Designing a minibinder against an SCP domain-containing protein

An exposed strand edge poses a double chemical problem: its backbone needs hydrogen-bond partners, while the surrounding mix of greasy and polar side chains needs a complementary surface. Here the edge belonged to an SCP domain-containing protein from Pleuronectoidei, and its partner was a 67-residue minibinder. All structures and binding effects below were a model's predictions, plausible perhaps, but never measured.

Target sequence: LTDLRRFLEAHNSYRKLHGAPPLALSSELNATAQKWADRLLALGLMNHSDTKDGENIYTVLKSEQLTAKEAVDSWYSEVKDYNWNNPGLKSNTGHFTQVVWKETTQLGVGVATVGTRSYVVAQYRPAGNMTMPGKFESNVLRQGKGKQHFREYTFSFFWLLFFNLGYNDSLSVVFTDTRW

Starting binder: MKRLRVRDIEIEFDADGRTFDEFLEEVKRIVARIARELGEEDDPNVRTRVNVRVRDPGGRYFLMRID

This is the structural model for those sequences.
Amino acid sequence: LTDLRRFLEAHNSYRKLHGAPPLALSSELNATAQKWADRLLALGLMNHSDTKDGENIYTVLKSEQLTAKEAVDSWYSEVKDYNWNNPGLKSNTGHFTQVVWKETTQLGVGVATVGTRSYVVAQYRPAGNMTMPGKFESNVLRQGKGKQHFREYTFSFFWLLFFNLGYNDSLSVVFTDTRW
Amino acid sequence: MKRLRVRDIEIEFDADGRTFDEFLEEVKRIVARIARELGEEDDPNVRTRVNVRVRDPGGRYFLMRID
């Protein structure tokens, strides 16, 4: 319960930066998201549910306790790849665009954990990422200026290492070196 | 405390019917190989973080992190 409010707060913080109204938690979406999270964990699955709602999924294997912030930050981090000059659905930005989708009003979150493995399922209603003309332009807005604060950025060194791992269509690897 | 260096490894992966556990074994091999090639197999100041974009059979994506 407290954890779900943290997911809501993290979403709404990013949404405010992008001029989108805050989401509200939906008990119905919480229940359906939780059911899918439980199923993913129980079966070791790696797939989305068959919902008509929007859906973001985050999975983590780590010894520290999962935080809502890390899940939402991961989804939002795709903002760096969003092409503001050619708005549209892209595979590498779809989590970000759903987080800030202006017309979405409801959020549901399910979290399933055993040991070090956690699954987070977020569901969104109305669904974002609609590809009808004009929808991305009207729903994915540029960041507002007044909400940003100056901060130190960690530089990432991209080491694009193509390892001979039996390269095929199902696997690619990119290496990044981040200093703290 | 001394600075801990974080190695971020980015993987894009088609699940293609595989389970989380099957993929995790492959990730362990990838991480071990990268550490060997960088001379970091035993470096206590390096923490590896694996970030995965997983494409499911329906063509939708989700995110995975392995610390």

The binder's third strand paired with the backbone of target I57, T59 and L61. Several hydrophobic binder residues gathered around target M46, with salt bridges farther out. Each variant was made from and compared with the reference, meaning the best design so far, initially the starting binder.

1. For L63R+R65H, the predicted binding verdict was neutral. Binder L63 had rested against target S74, W75 and H95; arginine kept these neighbours, hydrogen-bonded to S74 and formed a salt bridge with target E78. Binder H65 preserved the packing on target Y58 and V60. Both positions retained their backbone pairing, which perhaps mattered more than the added polar contacts.

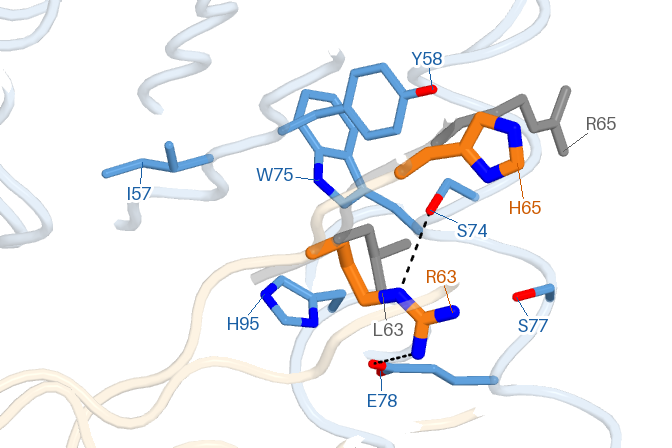
Binder L63R+R65H near target I57, Y58, S74, W75, E78 and H95, with old side chains gray, new ones orange and target residues blue. In every panel, a dashed line is a polar contact in that particular model; the text follows the consensus of the predictions, so the two can differ.

2. R5K+Y61P was modelled next, and appeared to leave binding unaffected. Binder K5 gained a salt bridge to target D177. Binder P61 kept the backbone hydrogen bonds to target H48 and H95 and the contact with S91, suggesting that these needed no aromatic ring.

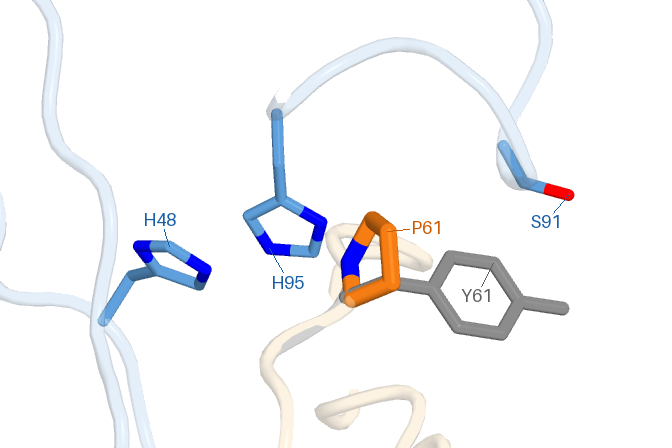
Binder Y61P beside target H48, S91 and H95.

3. The E12I+R18N variant was expected to bind about as well as the reference. Binder position 12, previously without a lasting contact, gained a backbone hydrogen bond to target S172. Loop residue 18 still only grazed target M46, and now G44 too. Neither mutation was kept.

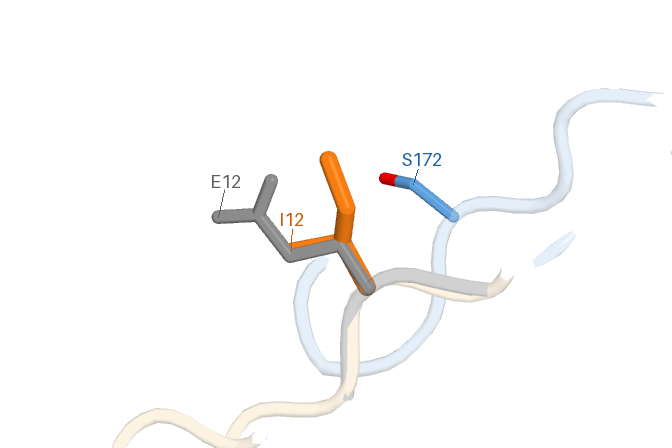
Binder E12I beside target S172.

4. With the reference as the baseline, F13M+F62I raised predicted affinity. Both binder phenylalanines had touched target M46. In a shifted pose, binder M13 and A15 no longer did, while I62 on the third strand kept target M46 and I57 and added N47 and H48. The smaller, branched side chain may have seated that strand better, although neither mutation was tested alone. This variant became the reference.

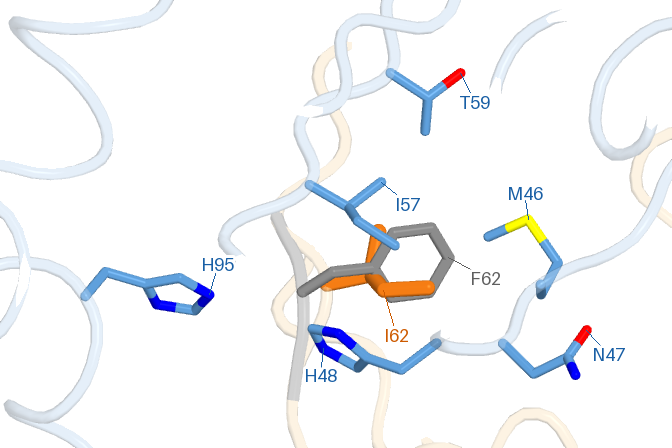
Binder F62I among target M46, N47, H48, I57, T59 and H95.

5. For R18V+Y61W, the computed verdict was unfavorable. Binder V18 lost the loop's faint contact with target G44 and M46, while W61 made the same contacts as tyrosine. The pose moved, separating binder F20 from target T59 and binder R60 from target E55. Those losses may have outweighed new contacts, including one between binder F20 and target M46.

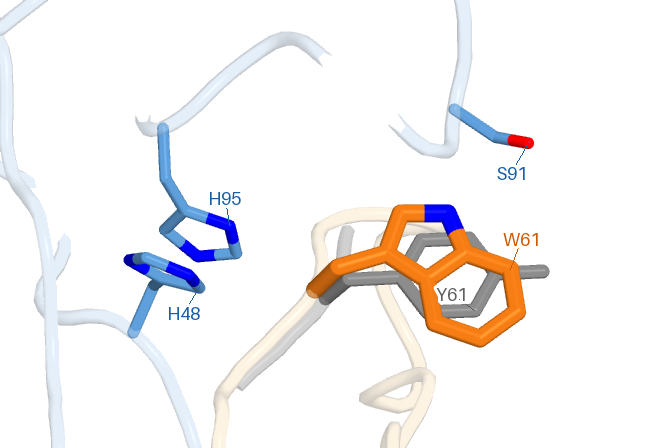
Binder Y61W near target H48, S91 and H95, with the old binder superimposed on the new pose.

6. When K28R+Y61W was modelled, binding appeared essentially unchanged. Binder R28, in the first helix, just brushed target L61, and W61 again reproduced tyrosine's contacts. The pose shifted, bringing the binder's first strand against target F175 and T178. Tryptophan thus seemed tolerable at 61, casting suspicion on R18V in the previous variant, though compensation here remained possible.

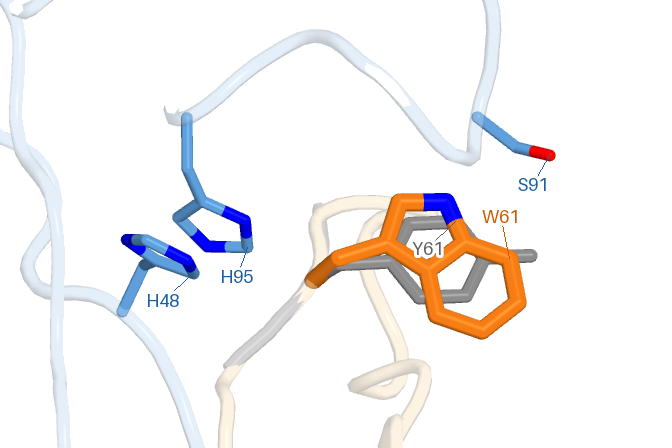
Binder Y61W beside target H48, S91 and H95, with the old binder aligned to the new pose.

7. The F23I+T48Y variant was predicted to be better able to bind. In the reference, binder F23 in the first helix no longer held a steady contact. As the pose shifted, both I23 and binder F20 settled against target M46, whose flexible, nonpolar side chain suits hydrophobic neighbours. Target H48 gained a hydrogen bond with binder D56 and lost one with binder Y61. Binder position 48 stayed out of contact, but an indirect contribution could not be excluded. Both mutations entered the reference.

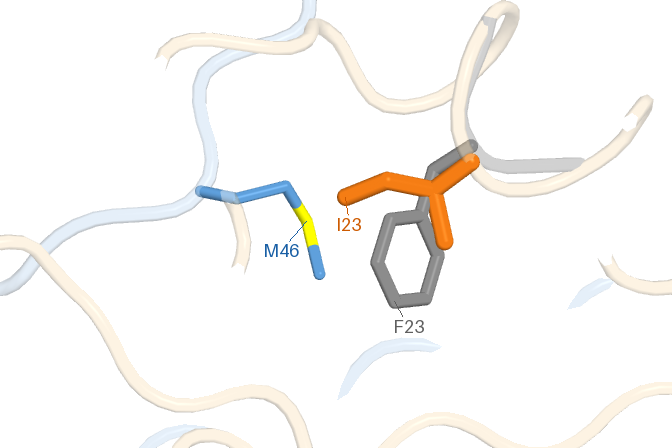
Binder F23I beside target M46, with the old binder superimposed on the new pose.

8. Against this reference, R60H+I62W sharply lowered predicted affinity. Binder R60 had lain against target H48 and hydrogen-bonded to the E55 backbone, while binder I62 had fitted against target M46, N47 and I57. The variant could not be placed reliably, so its contacts were unknown. Excess bulk at 62 and the loss of arginine's reach were both plausible causes.

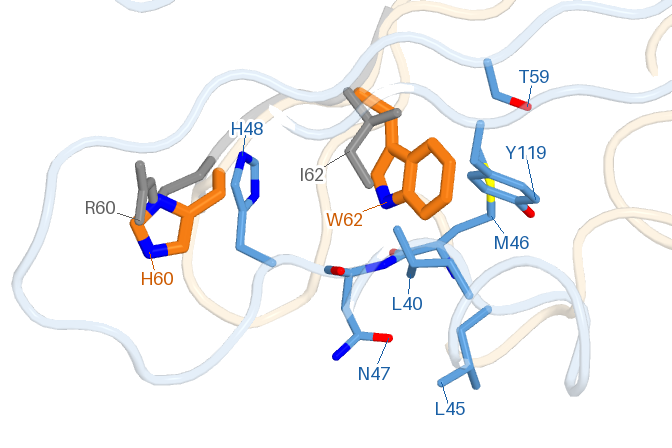
Binder R60H+I62W near target L45, M46, N47, H48, T59 and Y119, with the variant laid onto the earlier pose.

9. The predicted verdict on R49H+Y61L was neutral. Binder position 49 had no stable target contact with either residue, and L61 retained tyrosine's contact with target S91 and backbone bond to H95. Binder R53 lost its links to target E78 and S91, perhaps offset by new packing against target H48 and K62.

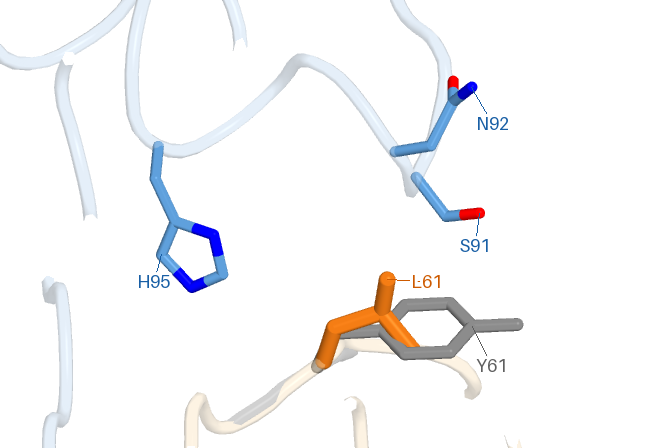
Binder Y61L near target S91, N92 and H95, with the old binder aligned to the new pose.

10. Modelling P57N+L63S suggested no real change in binding. Binder N57 gave up a glancing loop contact with target M46 and N47. Binder S63 lost leucine's packing on target W75 and H95, but touched Y58, hydrogen-bonded to S74 and kept the strand pairing. As with arginine earlier, a polar side chain seemed acceptable beside the target's serine hydroxyl.

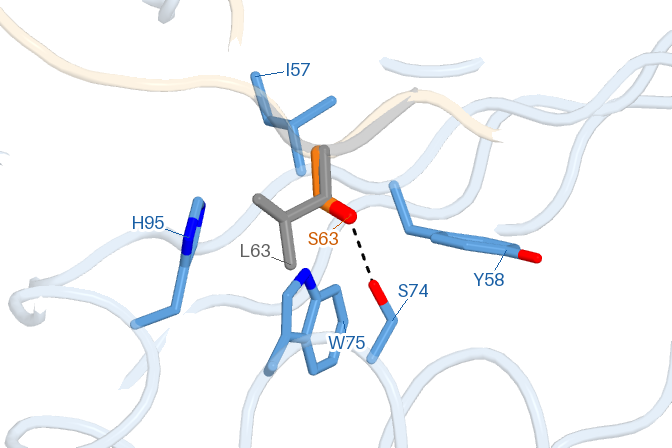
Binder L63S among target I57, Y58, S74, W75 and H95, with the old binder overlaid on the new pose.

11. The D21W+I62W variant was expected to be far less able to bind. In the first helix, binder W21 replaced a salt bridge to target R117 with packing alone. Binder W62 lost target N47 but reached L45, T59 and Y119 and hydrogen-bonded to the M46 backbone. Despite this wider reach, I62W had now accompanied two large declines, suggesting that it was too bulky, although its partner mutation removed a polar interaction each time.

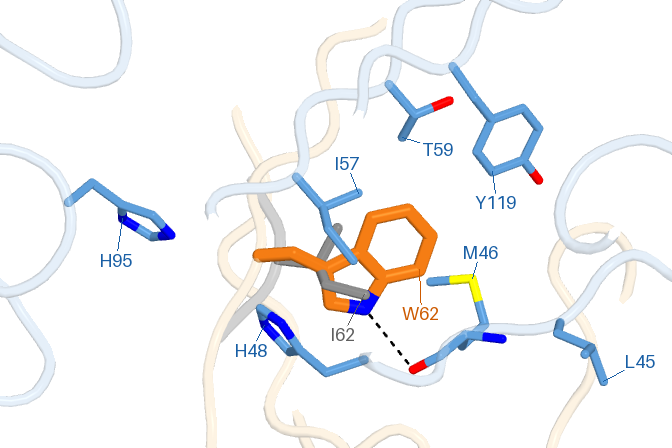
Binder I62W among target L45, M46, I57, T59 and Y119, with the old binder aligned to the new pose.

12. Relative to the reference, R47A+Y61N kept predicted affinity at baseline. Binder A47, on the second strand, surrendered only a marginal contact with target E64. Binder N61 traded packing on target S91 for a hydrogen bond to its backbone, while its own backbone bond to target H95 persisted.

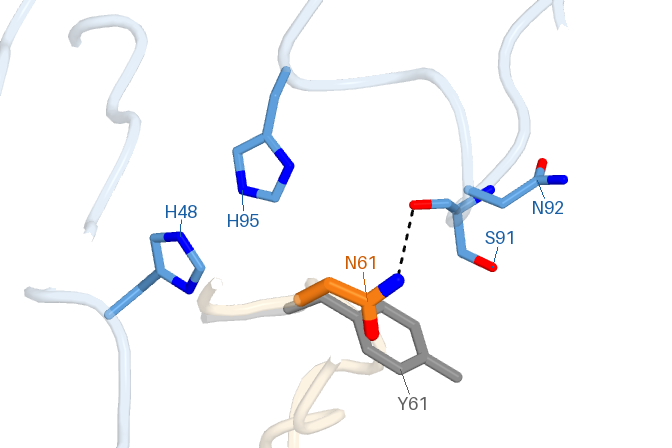
Binder Y61N beside target H48, S91, N92 and H95.

13. For R18K+K28E, the computed verdict was neutral. Binder K18 preserved the loop's positive charge and light touch on target M46. Binder position 28 had no lasting target partner before or after, which probably explained why reversing its charge was tolerated.

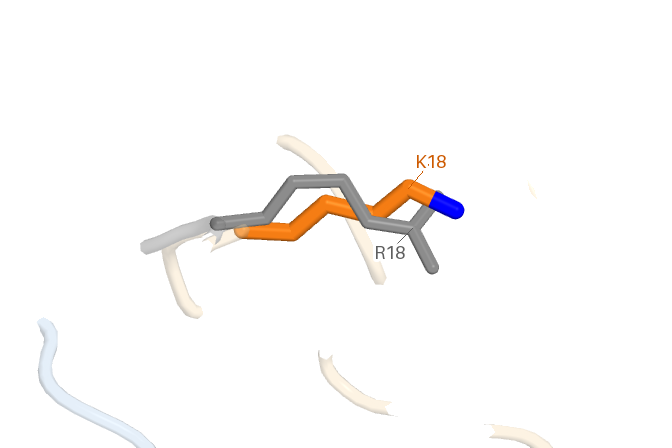
Binder R18K, with no target residue near enough to draw.

14. V54K+Y61R, once modelled, appeared to impair binding. Binder K54 still touched target M46 from the second strand, but brought a charge into a hydrophobic cluster. Binder R61 added hydrogen bonds to target S91, while binder R53 lost its links to target S91 and E78. Because the same losses had occurred in neutral variants, the lysine seemed the likelier cause, though it was not tested alone.

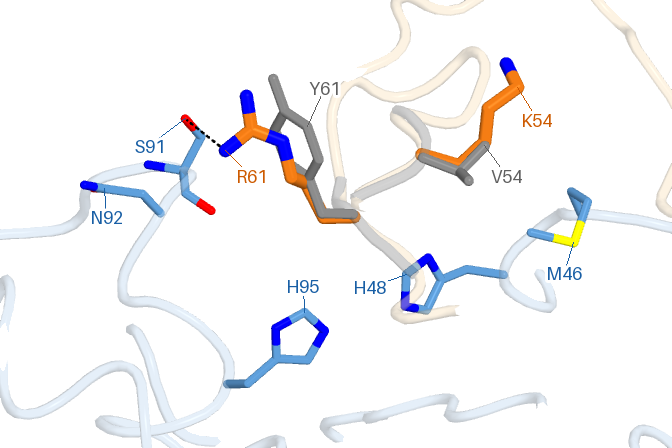
Binder V54K+Y61R near target M46, H48, S91, N92 and H95, with the old binder overlaid on the new pose.

15. The L63F+R65P variant was predicted to bind much more weakly. Binder F63 kept its backbone bonds, exchanging contact with target W75 for Y58. Binder P65 still touched target Y58 and V60 but lost the backbone bonds to T59 and L61, and binder L24 also parted from target L61. Proline lacks an amide hydrogen and distorts strands, so broken pairing was the likeliest explanation, although F63 may have contributed.

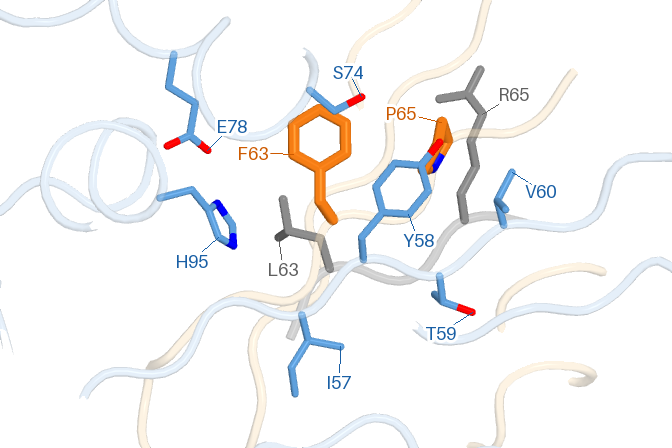
Binder L63F+R65P beside target I57, Y58, T59, V60, S74, E78 and H95.

The best design overall was variant 7, which carried F13M+F23I+T48Y+F62I. It had a confidently modelled interface and was predicted to bind far better than the starting binder.

Final binder: MKRLRVRDIEIEMDADGRTFDEILEEVKRIVARIARELGEEDDPNVRYRVNVRVRDPGGRYILMRID

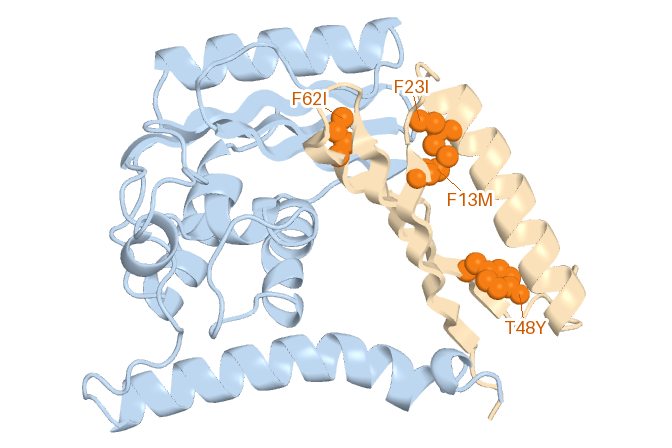
The whole final complex, with the target pale blue, the binder pale orange and side chains that differ from the start as orange spheres.

The predictions favored a binder strand that paired without interruption, using the backbone of positions 63, 65 and 67 against target I57, T59 and L61. Around target M46 they favored hydrophobic side chains: binder F20 with the compact, branched I23, V54 and I62, although each isoleucine arrived with a second mutation. Binder L24 and M64 extended this packing to target L61 and T59. At the polar rim, the best design paired binder D21 with target R117, binder R53 with target E78 (a bridge that seemed dispensable), and binder D56 and R60 with target H48.

Side-chain identity seemed to matter less at binder 61, where tyrosine, proline, leucine and asparagine all kept the backbone bond to target H95, and at binder 63, which accepted arginine or serine. The changes to avoid, each inferred from paired mutations, were tryptophan at binder 62, especially with the loss of D21 or R60, a positive charge at 54, and proline at 65, where the strand needed its backbone hydrogen bonds.